Researcher: The target is a copper amine oxidase-like N-terminal domain-containing protein from an unclassified Clostridium, possibly just one domain of it: MSSLSYSQITGTISEITSYEKNCCHQLISINTAYGPASIVLSPNTYVAENETLCPGMTITAFYDTNQPVPLIYPPRYQAVAIAVLKDDETVALHYFNNNLVASDDSLVLNLSESTVIKTANGQYYNCKPGGNILLVYYHTTTRSIPPQTTPHKIIVFCQY

The starting design is a 92-residue minibinder: QSLEEKFREYMAKLERLAKKLGLKNANFLFIYVPKLVENPDPFEELVEEVENEPDKKKALEKFLAFFKKNFPDDERGIRKLERKVEKAIKSQ

Computed backbone of the complex, before any changes:
């Protein structure tokens, strides 16, 4: 659980095609600030808020950094989760402990009364969200080390 | 000689440097490769400097300085690299 390591790539979708002739898998081409990348979406990929992805959307894709990336161009990443970004949102995916500190010390969360917390299947979450993998939506952070933020939205990936 | 072959070559060079430097999970740097191919001389100099630097801490500092200089507007990506370099230095 806390051994999971995610990285992320953000870009604007330019094209979506079938991947390996399988309609349940898609190859999502994105343009990033530094060049193209490809994201593989599979049936196991969590697409936040049931969004239907289409060209023109800005997304962040998260992938498991423990998996190798083939040396092909453009770089191709297997997505575990995809979020559609709105209005200059930033998203992060980490395990957060009970003090709401990300497992890699990259971010600390200070919740507000306006923070919307839901489960991955869209139900309101009424408990403290720490101790879970969280998809966290925010705009700005403090300049502290680690940076702190008050997110406007959190999606909780509950353990079974 | 094709552009795609050059891109793959640079991805392989980045992977080799990251492995030598003990930087785990550094494939997020591949996103920068198109820009590195557009201006190859500074990157080729970095590869030589890192591969010929016996002091791992100095090599890590040169690696980080290169990306901070060439991609200063990617604050998120640069901070991620900084954290990885700090961890790699501490694990020596």
């Amino acid at each position: 659980m806390s051994s999971l390591s995610y990285s992320q790539i953000t870009g604007t979708i330019s094209e979506i095609t079938s991947y390996e002739k399988n309609c349940c898998h898609q190859l999502i081409s994105i343009n990033t600030a530094y060049g193209p990348a490809s994201i593989v979406l599979s049936p196991n990929t969590y697409v936040a808020e049931n969004e239907t992805l289409c060209p023109g959307m800005t997304i962040t894709a998260f992938y498991d950094t423990n998996q190798p990336v083939p040396l092909i161009y453009p770089p191709r990443y297997q997505a575990v989760a995809i979020a559609v970004l709105k209005d200059d949102e930033t998203v992060a995916l980490h395990y957060f402990n009970n003090n709401l500190v990300a497992s890699d010390d990259s971010l600390v969360l200070n919740l507000s009364e306006s923070t919307v917390i839901k489960t991955a299947n869209g139900q309101y979450y009424n408990c403290k969200p720490g101790g879970n993998i969280l998809l966290v939506y925010y705009h700005t952070t403090t300049r502290s080390i680690p940076p702190q933020t008050t997110p406007h939205k959190i999606i909780v990936f509950c353990q079974y | 000689q094709s552009l795609e072959e050059k891109f793959r070559e640079y991805m392989a060079k980045l992977e080799r440097l990251a492995k030598k430097l003990g930087l785990k999970n550094a494939n997020f740097l591949f996103i920068y490769v198109p820009k590195l191919v557009e201006n190859p001389d500074p990157f080729e100099e970095l590869v030589e400097e890192v591969e010929n630097e016996p002091d791992k801490k100095k090599a890590l500092e040169k690696f980080l300085a290169f990306f901070k200089k060439n991609f200063p507007d990617d604050e998120r990506g640069i901070r991620k690299l900084e954290r990885k370099v700090e961890k790699a230095i501490k694990s020596q």

Where does it sit?

Modeller: Helix 1 lies against the target loop carrying L71, I72, Y73 and P75. Helix 2 reaches target Y34 and Y63, and helix 5 approaches S7 and S106. All structures and effects on binding here are computed estimates, not measurements.

Researcher: Mutations always refer to the binder, and the baseline is the best design so far. What does N25->G + I31->V do?

Modeller: It is predicted to strengthen binding and becomes the baseline. Glycine at loop position 25 gives up most of the contact with target T65, while the smaller valine in helix 2 shifts from target T32 to hydrophobic I9. Either mutation could be responsible.

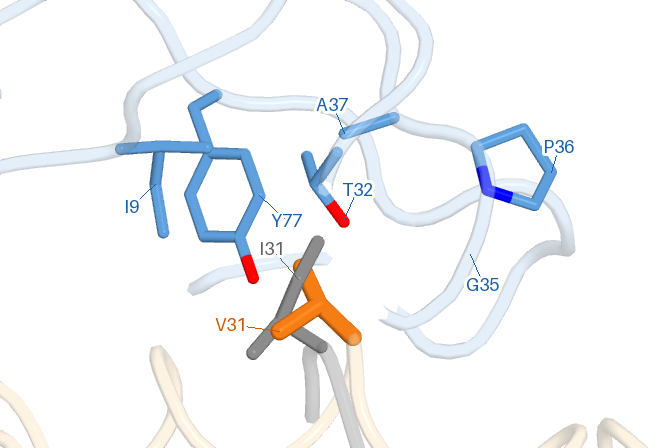
I31->V near target I9, T32 and A37, with the old side chain gray, the new one orange and target residues blue. These views use one predicted model apiece and draw its polar contacts as dashes; the discussion ignores those that don't recur across predictions.

Researcher: And R8->E?

Modeller: This variant is more likely to bind, by the model, and is kept. In helix 1, arginine rests on target I72. Glutamate retains that contact, adds Y73 and hydrogen-bonds to its backbone. A carboxylate suits an exposed backbone NH, which probably explains the gain.

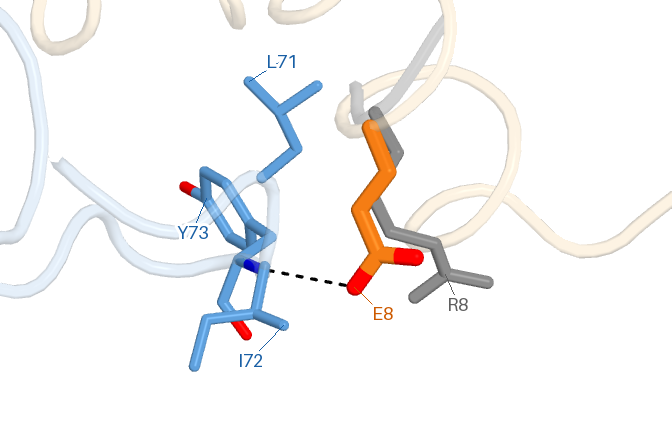
R8->E beside target L71, I72 and Y73.

Researcher: What about F28->E + R76->E?

Modeller: Predicted binding strengthens, so both carry forward. In helix 2, E28 keeps phenylalanine's backbone hydrogen bond to target Y63, lies along S7, Q8 and I9, and bonds to S7 and the Q8 backbone. This polar strand plausibly suits glutamate, though the mutations aren't separated. In helix 5, position 76 loses its bond to target T90. Binder K24 gains a bond to target N66, and binder D74 loses one to target Y34.

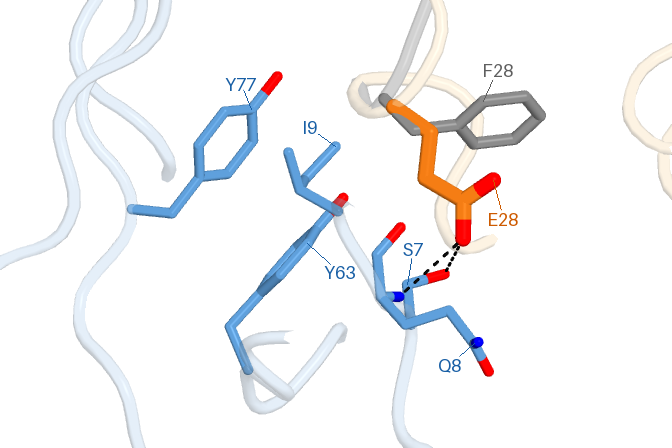
F28->E with target S7, Q8, I9 and Y63.

Researcher: How does L3->F + E4->K + M11->I fare?

Modeller: It is far less likely to bind, by the model, with no reliable placement on the target. All three lie in helix 1, where L3 has no lasting contact, E4 grazes target Y73, and M11 nestles among target L71, I72, Y73 and P75. Branched isoleucine may fit there less well than flexible methionine, but the blame can't be assigned.

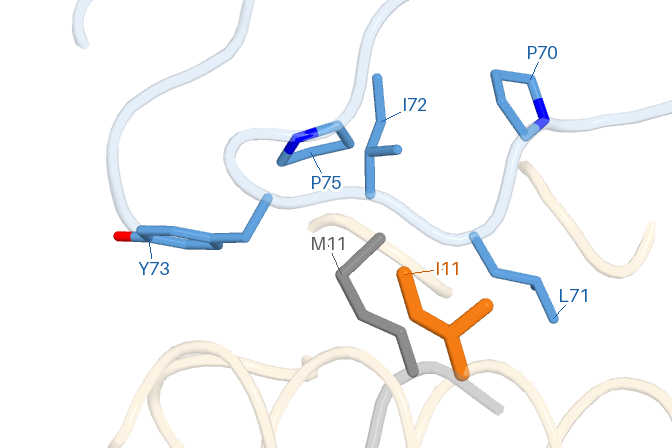
M11->I among target L71, I72, Y73 and P75.

Researcher: F7->A?

Modeller: That is predicted to weaken binding. Alanine in helix 1 still touches target Y73, but presumably covers less of it than an aromatic ring does. Despite new contacts elsewhere, binder M11 loses Y73, and the bonds from binder K24 and N27 to target N66 and Y63 disappear.

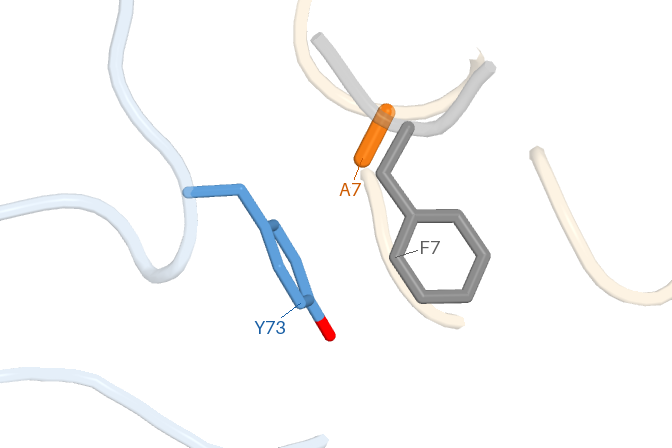
F7->A next to target Y73.

Researcher: What happens with L3->F + A12->V?

Modeller: Predicted binding weakens sharply. In helix 1, valine only brushes target L71, as alanine does. F3 newly reaches target Y73, but binder E8 and M11 lose their packing against it, suggesting that the helix sits differently.

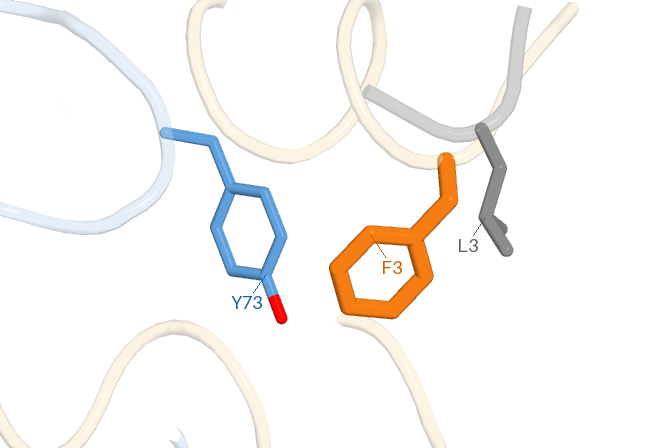
L3->F near target Y73.

Researcher: And K24->A + K80->Y?

Modeller: The model makes this much less likely to bind. Alanine removes the hydrogen bond from loop position 24 to target N66. In helix 5, tyrosine bonds to target Q8, which lysine only skims, yet binder E28 loses packing against target S7 and Y63. The new bond apparently doesn't compensate.

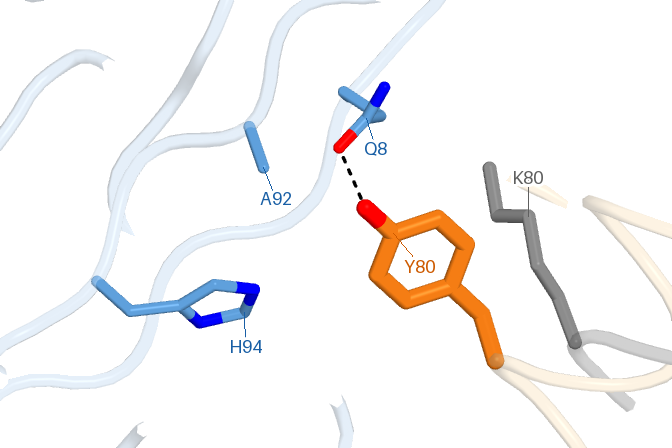
K80->Y with target Q8, A92 and H94.

Researcher: What about E8->L + E15->D + F30->M?

Modeller: Binding is predicted to be far weaker. Leucine stays against target I72 and Y73, but its side chain cannot hydrogen-bond. In helix 2, methionine keeps only P75 of the hydrophobic target trio V69, L71 and P75 that phenylalanine covers. Either loss could matter, while D15 in helix 1 preserves its contact with L71.

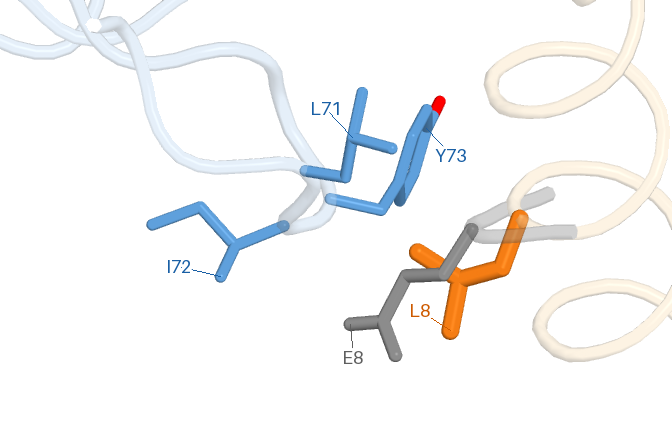
E8->L beside target L71, I72 and Y73.

Researcher: F7->Y + E15->D?

Modeller: Predicted binding is about unchanged, and the baseline stays. Tyrosine meets target Y73 as phenylalanine does, and aspartate still meets L71. Both conservative swaps seem tolerated, which points toward positions 8 and 30 in the previous variant.

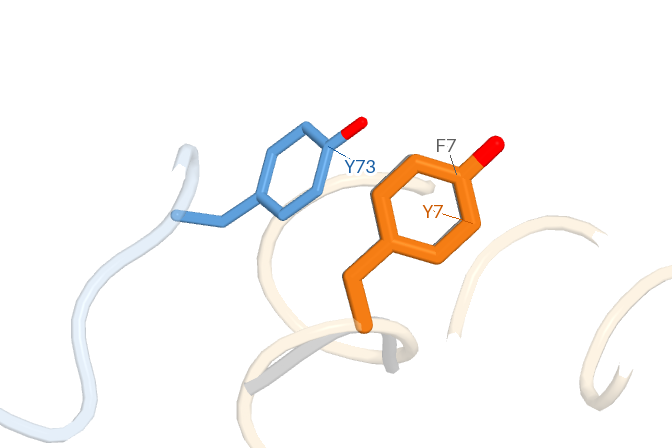
F7->Y next to target Y73.

Researcher: What does L3->F do alone?

Modeller: It is predicted to weaken binding greatly. Again F3 reaches target Y73 and binder F7 spreads onto I72 and P75, while binder E8 loses packing on Y73 and M11 loses I72 and Y73. The extra ring seems to displace better contacts, and could account for both earlier variants containing it.

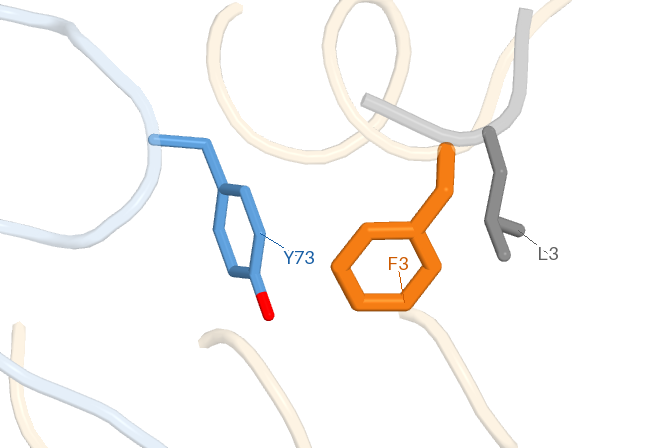
L3->F alongside target Y73.

Researcher: How about E8->S + F71->M + K87->Y?

Modeller: This one is far less likely to bind, by the model. Short serine loses the bond to the target Y73 backbone and hardly reaches that loop. Methionine at binder loop position 71 keeps contact with target Y34, and position 87 in helix 5 loses a faint touch on target D104. Position 8 is the likeliest cause, though it isn't isolated.

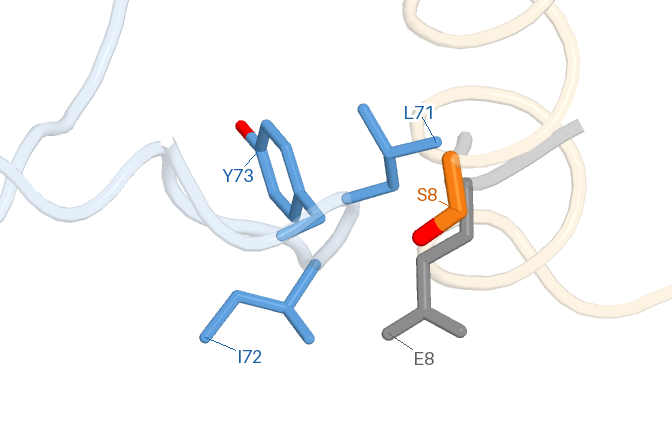
E8->S near target L71, I72 and Y73.

Researcher: E8->R + E28->K?

Modeller: Predicted binding falls steeply, and no dependable complex emerges. The glutamates bond to the target backbone at Y73 and Q8. Arginine and lysine side chains donate hydrogen bonds rather than accept them, so they probably cannot fill those roles.

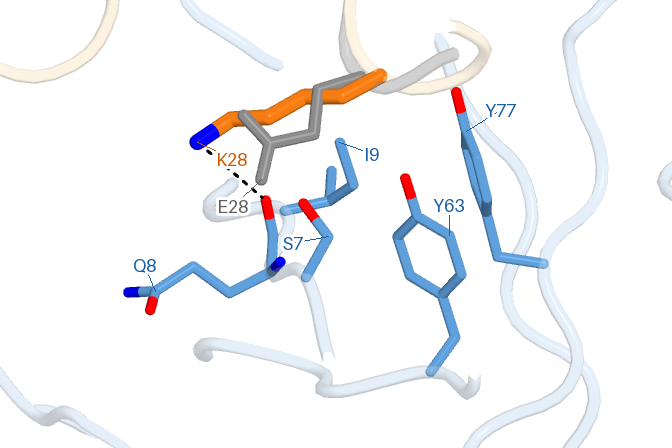
E28->K with target S7, Q8, I9 and Y63.

Researcher: And V31->E + K87->E?

Modeller: The pair is predicted to weaken binding considerably. Valine lightly touches a target hollow including T32, A37, P75 and Y77. Glutamate presses on target I9, and binder N27 and E28 lose their bonds to target Y63, perhaps because a longer, charged side chain fits poorly. E87 makes no lasting contact.

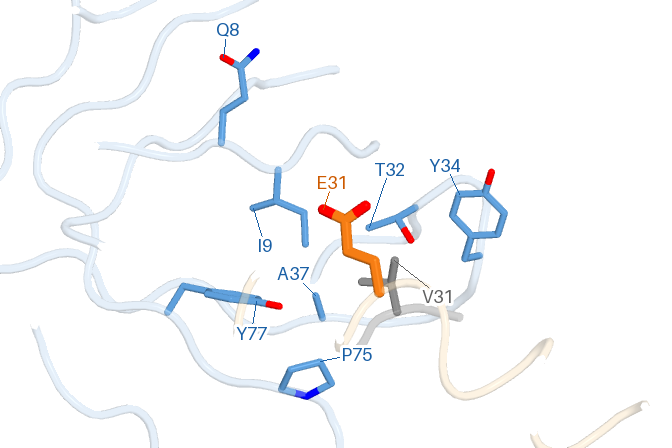
V31->E among target I9, T32, A37 and Y77.

Researcher: What about Y32->N?

Modeller: By the model, it is much less likely to bind, and its position on the target is uncertain. The helix 2 tyrosine lies against target Y34. Small, polar asparagine offers no ring, so this single mutation suggests the aromatic contact is an anchor.

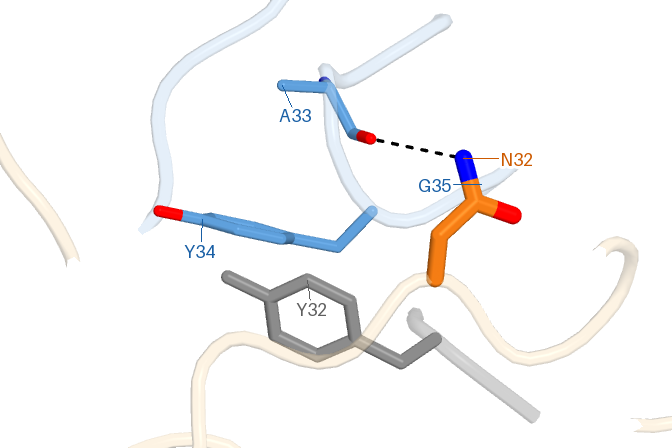
Y32->N beside target A33, Y34 and G35.

Researcher: R79->E + R83->E?

Modeller: These are predicted to weaken binding markedly. Both are in helix 5, where position 79 has no lasting contact either way and 83 only grazes target S106, losing a faint touch on P147. Those contacts don't explain the drop, though reversing two charges might alter longer-range electrostatics.

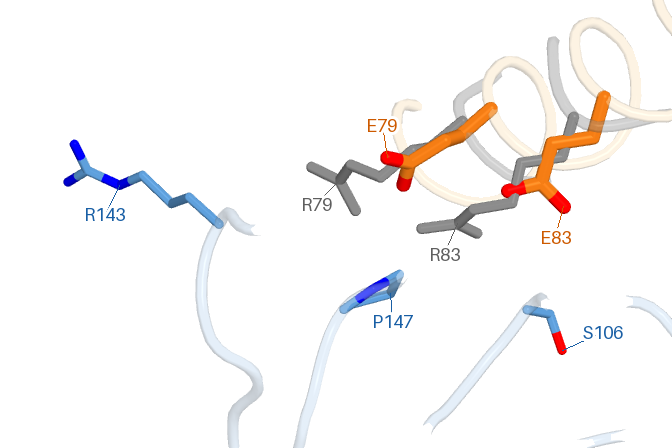
R79->E and R83->E with target S106, R143 and P147.

Researcher: How does F7->L + V31->H + D74->W do?

Modeller: It is far less likely to bind, by the model. Leucine retains target Y73, and tryptophan at loop position 74 adds a hydrogen bond to its contact with target Y34. But H31 leans on target I9, and both bonds to Y63 vanish, as with E31. That repetition hints at crowding around position 31.

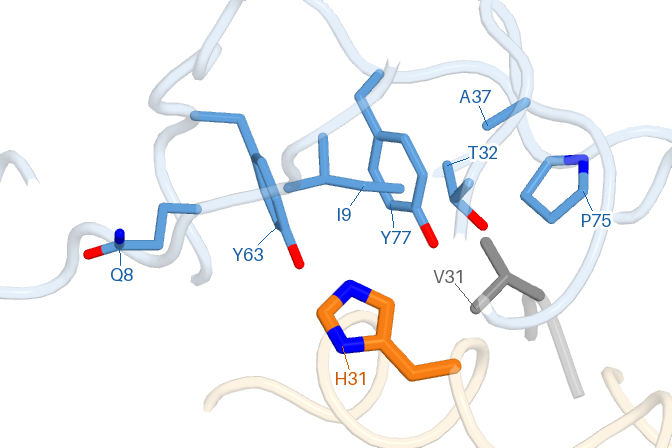
V31->H among target I9, T32, Y63 and Y77.

Researcher: And E4->Y + A12->V + K56->I?

Modeller: This is predicted to strengthen binding and becomes the baseline. In helix 1, Y4 and V12 turn glancing touches into packing against target Y73 and L71, plausibly adding hydrophobic coverage. I56 in helix 4, like the lysine, has no lasting target contact. Binder K35 gains target Y34, while the bonds from binder K24 and E28 to target N66 and S7 go. No single mutation can take the credit.

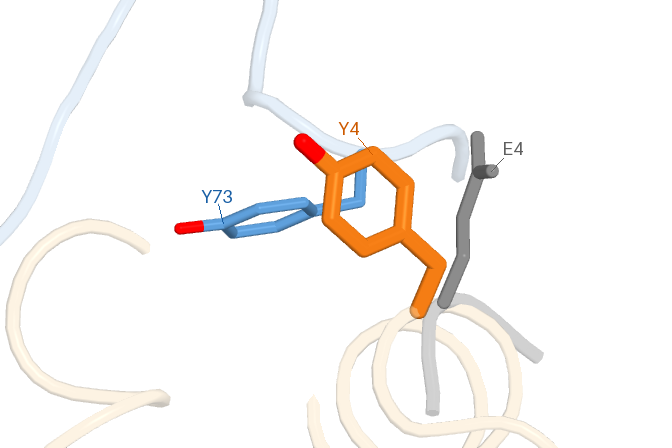
E4->Y next to target Y73.

Researcher: Which design is best overall?

Modeller: That one, which is far more likely to bind than the start, by the model, and has a confidently predicted interface. It carries E4->Y + R8->E + A12->V + N25->G + F28->E + I31->V + K56->I + R76->E: QSLYEKFEEYMVKLERLAKKLGLKGANELFVYVPKLVENPDPFEELVEEVENEPDIKKALEKFLAFFKKNFPDDEEGIRKLERKVEKAIKSQ

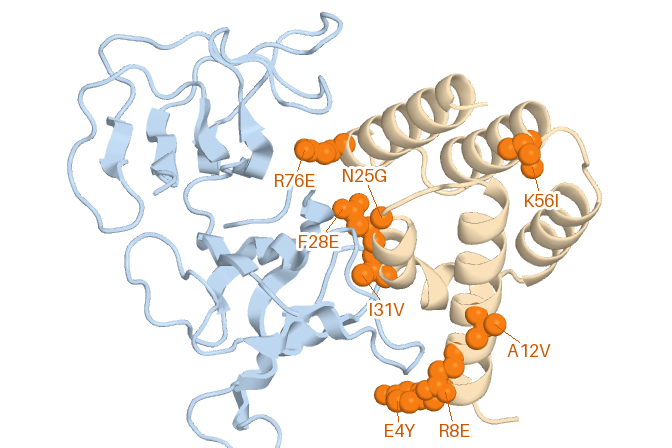
The final complex, with the target pale blue, the binder pale orange and side chains that differ from the start as orange spheres.

Researcher: So what does this target want from a binder?

Modeller: The predictions favor hydrophobic coverage of the target loop from L71 to P75, supplied here by binder Y4, an aromatic at 7, M11, V12 and F30. They favor glutamates at binder 8 and 28, bonding to the target backbone at Y73 and Q8, with binder N27 and the backbone of 28 holding target Y63. Binder 31 seems best small and hydrophobic, and 32 aromatic against target Y34.

They disfavor phenylalanine at binder 3, alanine at 7, asparagine at 32 and making both 79 and 83 acidic. Less certainly, since other mutations accompany them, they disfavor replacing the glutamates at 8 and 28 or putting large polar residues at 31. An added contact appears to be a poor trade when it unseats these anchors.